Fitting an Antibody to the Helical Face of an I78 Peptidase Inhibitor

A surface that mixes hydrocarbon, aromatic rings and charged groups poses a problem of compromise: a binder must cover the oily parts without stranding the polar ones away from water. The target here, a peptidase inhibitor I78 family protein or possibly one domain of it, presents such a surface along its helices and adjoining loops. The binder is an antibody Fv. Every structure and binding outcome below is computed, and none is measured.

Target sequence: MTNKEILLALQHLIGTRYVPTVKAYITELTGRTRVVGPLDASDRMLDPNRIRIAADDADLITAFSFA

Starting design: VH: QVQLVQSGAEVKKPGSSVKVSCKASGGIFRKYTISWVRQAPGQGLEWMGGIIIIIDTANYAQKFQGRVTITADESTSTAYMELSSLRSEDTAVYYCARALPKYLSFHFDYWGRGTLVTVSS VL: DIQMTQSPSTLSASVGDRVTITCRASEGISNYVAWYQQKPGKAPKLLIYKASTLQSGVPSRFSGSRSGTEFTLTISSLQPDDFATYYCQQTLTIYATFGGGTKVEIK

Predicted structure:
């Protein structure tokens, strides 16, 4: 599965509230074991297979990226 | 044994609402999505929406946005679909169906038997 | 929305015939297609997911394939139990979309 396919499969989460169980949902859906929430600490290595979750000040999910 | 047991048939008047239940057994309820798919007489399958139980997030088909509400109760392993402002075109069999959202596939491995909702004056 | 265009809408066949049903996706969806069988008065039953993976308990005469955005369900030798309506579904997104269905009926 490609990052483009993953972005399509995750679009339904955009605009919904981030809760910590979102990481488990994304891991099950995508098979990606490295998923980083909006406030999680992470290393600075570039990882094209790591999914990053962005959220706004109201905890609404705004985007996903791969880094 | 996976089972999705739906509530019984309903006869409704135009303008009213209907709430259909879907009780799941087998597997760990919170790991699944529960979707609602309807089929009008002689017609095909139409996805209405679904709920991702572990994050408590419902998604709706645009056609039904504002008229449908999908919820789940983990304590009873039951999902609900409520359709409001009923009209005769809403006469259909309403199925619940489950998916394990895994490896980018939202296919439905088990379906309820369906609930006939008839909307007539 | 990803649209699934299914053909034919109706197909007449005899027991023993090879039956082919086609769905075309409106955009690239990789292999994320499922196929369902539905008999009158009953819920749909999953036959195939990920374009070609047989669901447990489904007879091996059912197979699925993909060519680009075109997906095919094949029944290698039609049996009496196979007279039913078949639907494809795109499964890449939670916003499920189904093909219009193919009714396979006795010739």
């Amino acid at each position: 599965m490609t990052n483009k396919e993953i972005l399509l499969a995750l679009q339904h989460l955009i605009g919904t509230r981030y809760v910590p169980t979102v990481k488990a949902y994304i891991t099950e859906l995508t098979g990606r074991t490295r998923v980083v929430g909006p406030l999680d600490a992470s290393d600075r290595m570039l990882d094209p297979n790591r999914i990053r979750i962005a959220a706004d000040d109201a905890d609404l999910i705004t985007a996903f990226s791969f880094a | 044994q996976v089972q999705l047991v739906q509530s019984g048939a309903e006869v409704k008047k135009p303008g009213s609402s209907v709430k259909v239940s879907c009780k799941a057994s087998g597997g760990i309820f919170r790991k699944y999505t529960i979707s609602w798919v309807r089929q009008a007489p002689g017609q095909g399958l139409e996805w209405m929406g679904g709920i991702i139980i572990i994050i408590d997030t419902a998604n709706y088909a645009q056609k039904f946005q504002g008229r449908v509400t999908i919820t789940a109760d983990e304590s009873t392993s039951t999902a609900y679909m409520e359709l409001s402002s009923l009209r005769s075109e809403d006469t259909a069999v309403y199925y619940c169906a489950r998916a394990l959202p895994k490896y980018l596939s939202f296919h439905f491995d088990y379906w309820g038997r369906g609930t006939l909702v008839t909307v007539s004056s | 929305d990803i649209q699934m265009t299914q053909s034919p809408s109706t197909l007449s066949a005899s027991v023993g015939d090879r039956v082919t049903i086609t769905c075309r996706a409106s955009e690239g969806i990789s292999n994320y297609v499922a196929w369902y069988q539905q008999k009158p008065g009953k819920a749909p039953k999953l036959l195939i997911y990920k374009a070609s993976t047989l669901q447990s308990g489904v007879p091996s005469r059912f197979s699925g394939s993909r060519s680009g955005t075109e997906f095919t369900l094949t029944i290698s030798s039609l049996q009496p139990d196979d007279f039913a309506t078949y639907y494809c579904q795109q499964t890449l997104t939670i916003y499920a979309t189904f093909g219009g269905g193919t009714k396979v009926e006795i010739k």

Numbering runs sequentially along each chain. Binder residues are marked VH or VL, and unmarked residues belong to the target. At the outset, CDR-H2 reaches H12, T16 and the stretch from V19 to Y25, CDR-H3 lies around L29, and VL meets E5, L8 and H12. Each trial makes one swap in the template, the best design so far.

Trial 1. With VH N59V, the design is expected to be a stronger binder. The CDR-H2 asparagine rests against H12 and hydrogen-bonds to its backbone, whereas valine keeps only the side-chain contact. A compact nonpolar group may suit this spot because it costs less to remove from water than an amide. The swap enters the template.

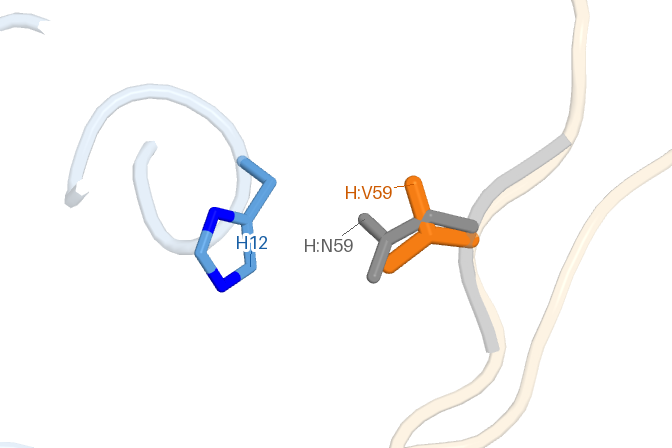
VH N59V beside H12, with the old side chain in gray, the new one in orange and target residues in blue. Only one of the repeated predictions is pictured each time, with dashes for its possible hydrogen bonds; the text follows the consensus of the predictions, so the two can differ.

Trial 2. VH R30Q is expected to leave binding about the same. The CDR-H1 arginine only grazes T21, and glutamine finds no lasting partner, so the lost charge seems to matter little. A contact gained between VH Y103 and M1 brings no evident benefit. The template stands.

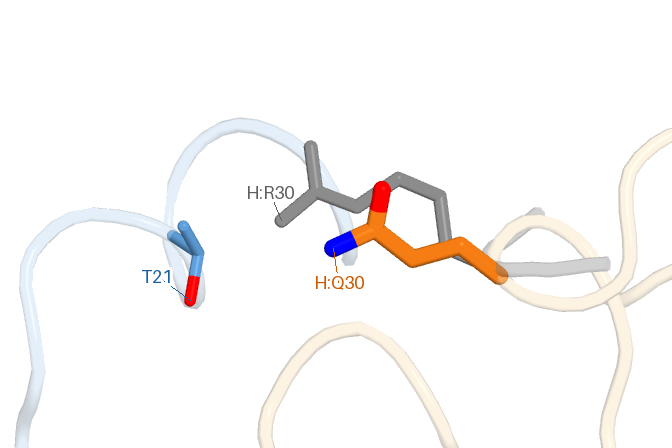
VH R30Q near T21.

Trial 3. VH I55R is expected to give a far weaker binder and is dropped. Isoleucine in CDR-H2 nestles among V19, T21, V22 and Y25. Arginine leaves this cluster to lie against L13 and hydrogen-bond with T16 and the backbone of R17. VH I54 also loses its hold on T21, and VH T57 leaves T16. The new polar bonds, even with added VL contacts at E5 and Q11, apparently cannot repay the loss of a well-fitted hydrophobic group.

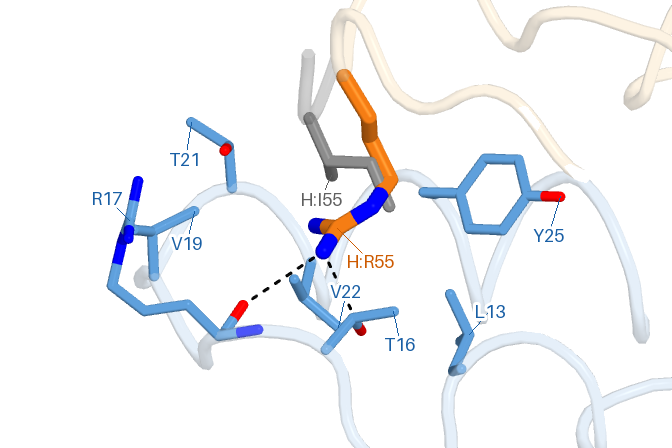
VH I55R among L13, T16, R17, V19, T21, V22 and Y25.

Trial 4. After VH R30K, predicted binding is essentially unchanged. Lysine preserves the positive charge but, like glutamine, forms no stable contact in place of arginine's brush with T21. The position appears peripheral, and arginine stays.

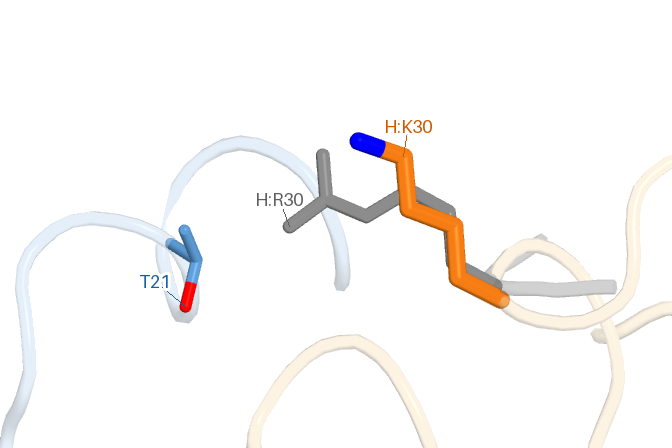
VH R30K near T21.

Trial 5. The VH F106W variant is expected to be a much weaker binder. Phenylalanine in CDR-H3 leans on L29, and tryptophan retains that contact while also reaching Y25. The contacts alone do not explain the drop, though the larger ring may be hard to accommodate. The template keeps phenylalanine.

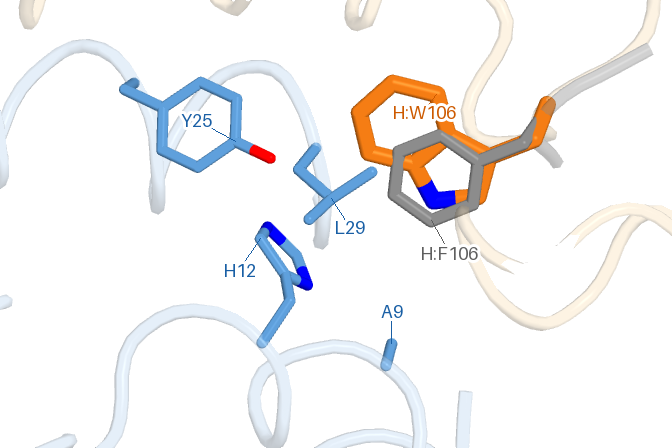
VH F106W with A9, H12, Y25 and L29.

Trial 6. VH P101L is expected to make a weaker binder and is set aside. The CDR-H3 proline touches Y25 and L29, and its backbone hydrogen-bonds to that of L29. Leucine meets Y25 and E28 but gives up L29, while VH I54 loses side-chain contact with T21. Proline's ring restricts the backbone and may hold the loop in a useful shape.

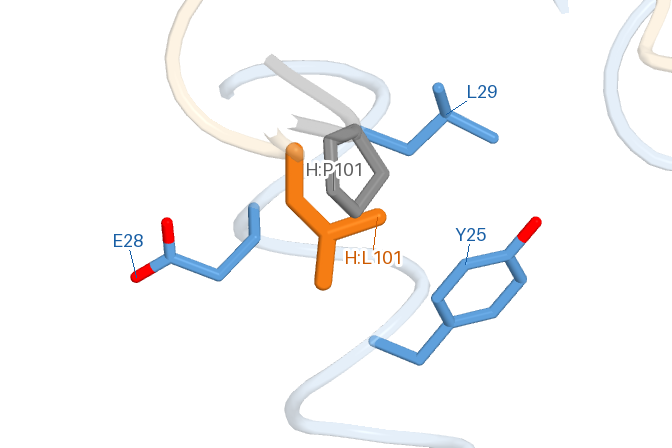
VH P101L with Y25, E28 and L29.

Trial 7. VH Y103F yields what is expected to be a stronger binder. In the template, this CDR-H3 tyrosine only skims M1, E28 and L29, whereas phenylalanine makes a main-chain hydrogen bond with L29. Since the swap removes just a hydroxyl and the new bond joins backbones, the benefit may come from how the loop settles. It is carried forward.

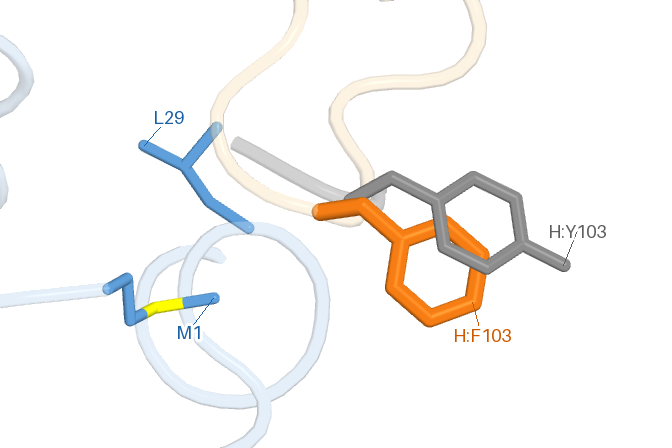
VH Y103F with M1 and L29.

Trial 8. A weaker binder is expected from VH F106L. Phenylalanine now spans H12 and L29, but leucine reaches only L29. VH I54 loses Y25 and VH L104 loses I6, although VH F103 gains a backbone bond with E28. With both a larger and a smaller residue faring worse, the phenyl ring seems to have the size and shape this space needs, and it remains.

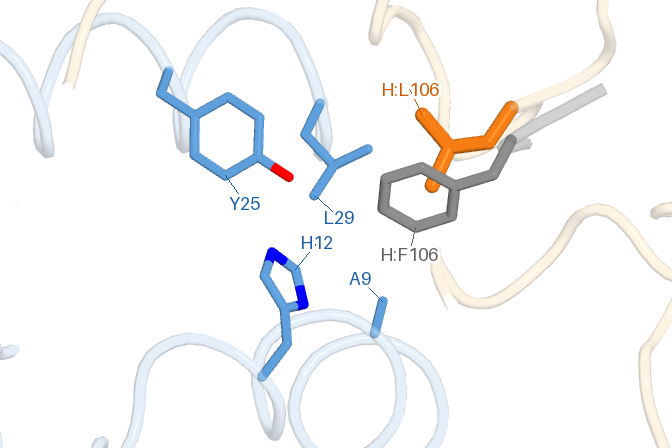
VH F106L with A9, H12, Y25 and L29.

Trial 9. With VL Y95W, the design is expected to be a comparable binder. Either ring in CDR-L3 lies against H12, and tryptophan extends to Q11. The shared aromatic contact is probably what counts, so the template retains tyrosine.

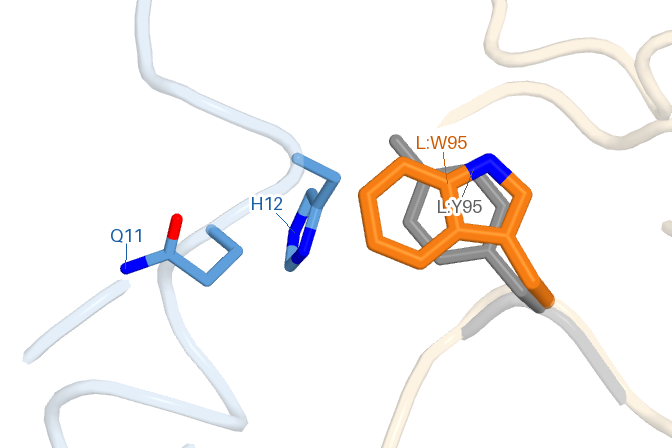
VL Y95W with Q11 and H12.

Trial 10. VL S30V is expected to produce a weaker binder. The CDR-L1 serine hydrogen-bonds to E5, while valine can only press against it. Placing hydrocarbon beside a carboxylate without replacing its partner is a plausible cost. The swap is not kept.

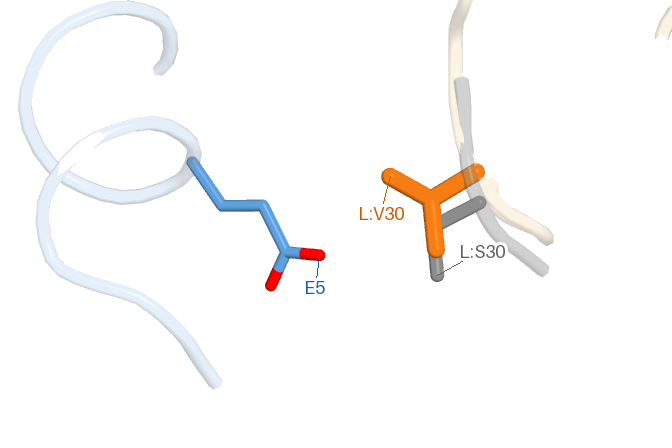
VL S30V beside E5.

Trial 11. VL S30Y leaves the predicted binding about level. Tyrosine also trades serine's hydrogen bond for simple contact with E5, but this time VL Y32 bonds to the glutamate instead. That compensation may be what separates it from valine. Serine stays in the template.

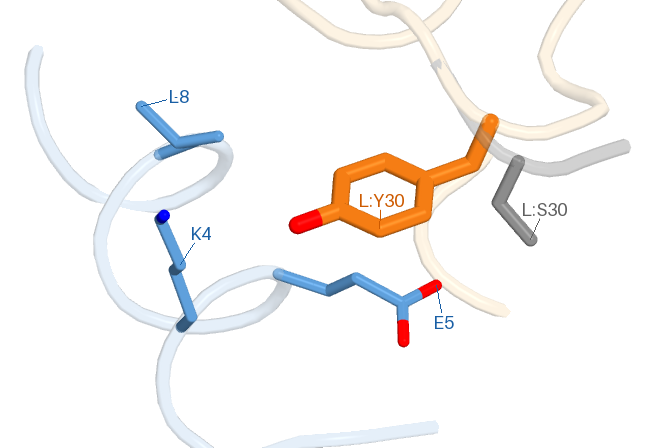
VL S30Y with K4, E5 and L8.

Trial 12. The VH T57H variant is expected to be neither a stronger nor a weaker binder. Histidine in CDR-H2 touches T16 as threonine does, while VH I55 loses contact with Y25. The ring finds no new partner, and threonine is retained.

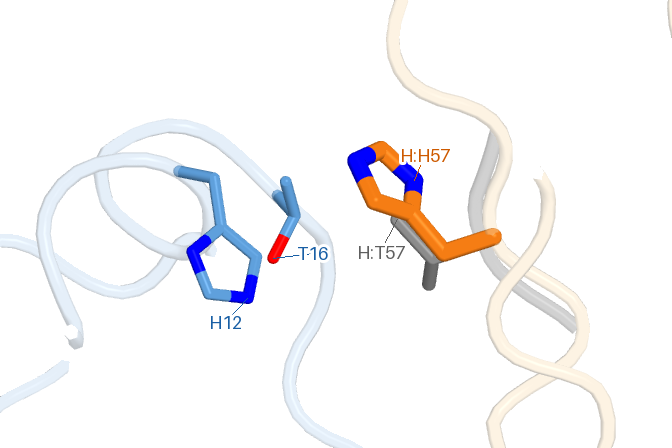
VH T57H with H12 and T16.

Trial 13. With VH P101Y, a weaker binder is expected. Tyrosine covers Y25, E28 and L29 but lacks proline's backbone hydrogen bond to L29. Leucine loses the same bond, which suggests that loop geometry matters more here than side-chain area. Proline remains.

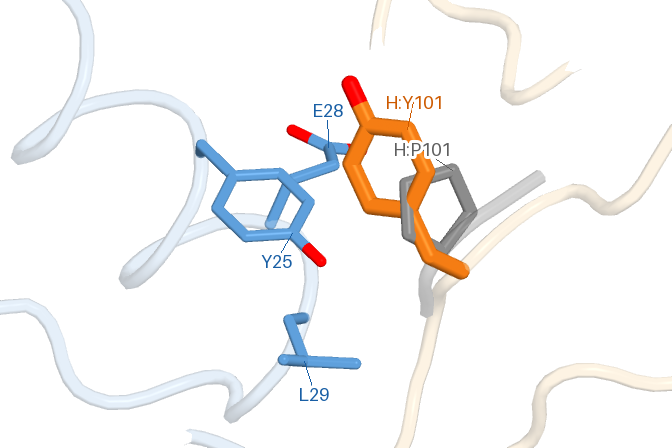
VH P101Y with Y25, E28 and L29.

Trial 14. VH K102L is expected to be a weaker binder and is discarded. Both side chains at this CDR-H3 position make only glancing contact with E28 and L29, and VH F103 actually gains contact with M1 and a backbone bond with E28. These contacts leave the decline unexplained. Lysine may offer a loose electrostatic attraction to E28, or simply tolerate water better.

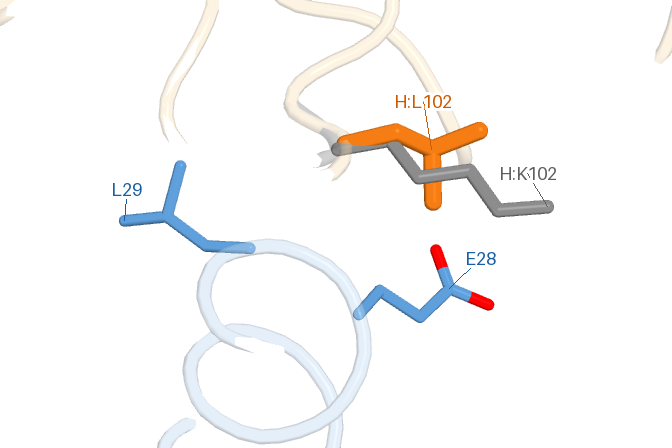
VH K102L near E28 and L29.

Trial 15. VH I52T gives a design expected to be a weaker binder. Threonine in CDR-H2 still touches Y25, but VH I54 no longer does, and VH P101 and VH F103 lose their backbone bonds to L29. New contacts elsewhere with L29, A9 and M1 do not make up the difference. The smaller, more polar side chain may support the fit around Y25 less well, so isoleucine is kept.

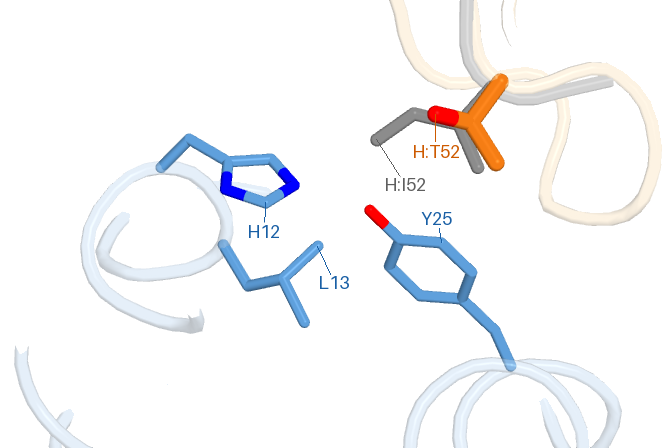
VH I52T with H12, L13 and Y25.

Trial 16. The expected result of VH V59L is a weaker binder. Both residues sit against H12, so the contacts reveal no cause. Being nonpolar is evidently not enough, and valine's shorter, beta-branched shape may fit better. The template keeps it.

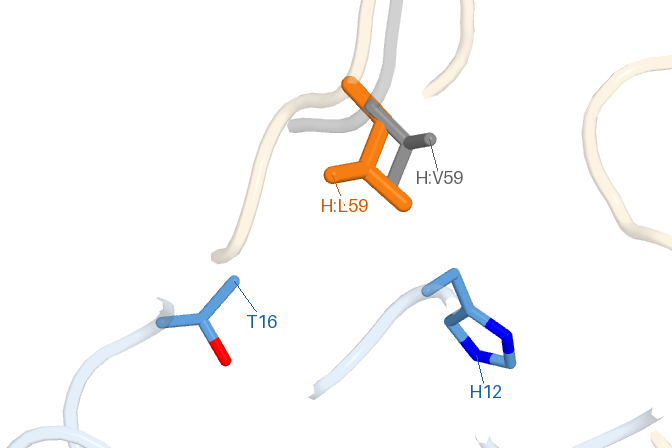
VH V59L with H12 and T16.

Trial 17. VH L104R is expected to give a stronger binder. The CDR-H3 leucine contacts M1, E5, I6, L29 and T30, whereas arginine lies along just L29 and G31. The backbone bonds from VH positions 101, 103 and 104 to L29 disappear. Meanwhile VH P101 settles against L29, VL Y32 against M1 and VL T93 against L8. The contacts offer no clear explanation, but a flexible side chain with a water-compatible tip may let the rest of the interface seat better. The swap joins the template.

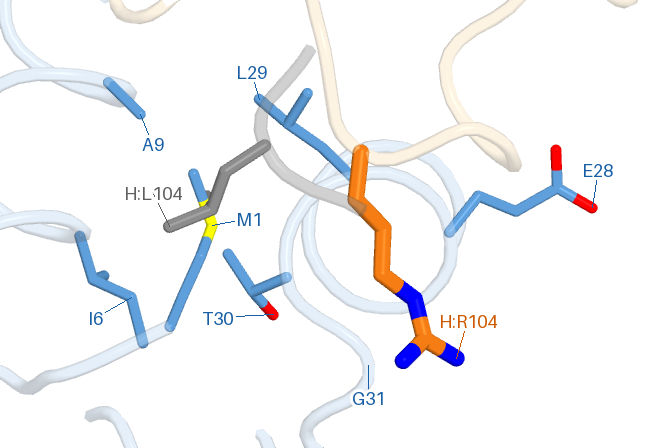
VH L104R with M1, I6, A9, E28, L29, T30 and G31.

Trial 18. VL S30W is expected to be about as strong a binder as the template. Tryptophan gives up serine's hydrogen bond and spreads over K4, E5 and L8, while VL Y32 again takes over bonding to E5. The added coverage may be offset as VL Y32 leaves M1, VL L92 leaves E5 and VL T93 leaves L8. Serine is retained.

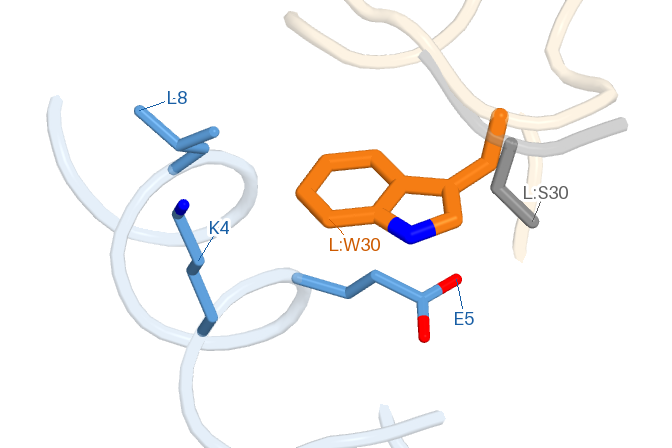
VL S30W with K4, E5 and L8.

The best design overall combines VH N59V, VH Y103F and VH L104R. It is expected to be a far stronger binder than the starting design, and its interface is predicted with confidence.

Final design: VH: QVQLVQSGAEVKKPGSSVKVSCKASGGIFRKYTISWVRQAPGQGLEWMGGIIIIIDTAVYAQKFQGRVTITADESTSTAYMELSSLRSEDTAVYYCARALPKFRSFHFDYWGRGTLVTVSS VL: DIQMTQSPSTLSASVGDRVTITCRASEGISNYVAWYQQKPGKAPKLLIYKASTLQSGVPSRFSGSRSGTEFTLTISSLQPDDFATYYCQQTLTIYATFGGGTKVEIK

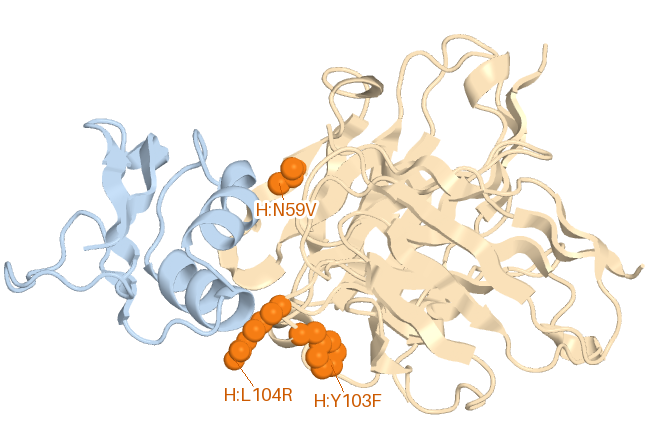
The whole final complex, with the target in pale blue, the binder in pale orange and side chains that differ from the start as orange spheres.

For this target, the predictions favor closely fitted nonpolar side chains around Y25, L29 and H12. VH I52 and VH I55 cover Y25 and its neighborhood, with VH I54 holding T21. VH P101 spans Y25 and L29, and VH F106 bridges L29 and H12. Beside H12, they favor a compact valine at VH 59 and accept tyrosine or tryptophan at VL 95. At the CDR-H3 tip, they prefer lysine at VH 102, phenylalanine at VH 103 and arginine at VH 104. E5 appears to need a hydrogen-bond partner, whether VL S30 or VL Y32, while VH 30 and VH 57 tolerate the swaps tried.

The predictions argue most strongly against arginine at VH 55 and tryptophan at VH 106. They also disfavor leucine at VH 59, VH 102 or VH 106, threonine at VH 52, replacing VH P101 and leaving E5 unpartnered. Touching more of the target is not, by itself, a reliable route to stronger predicted binding.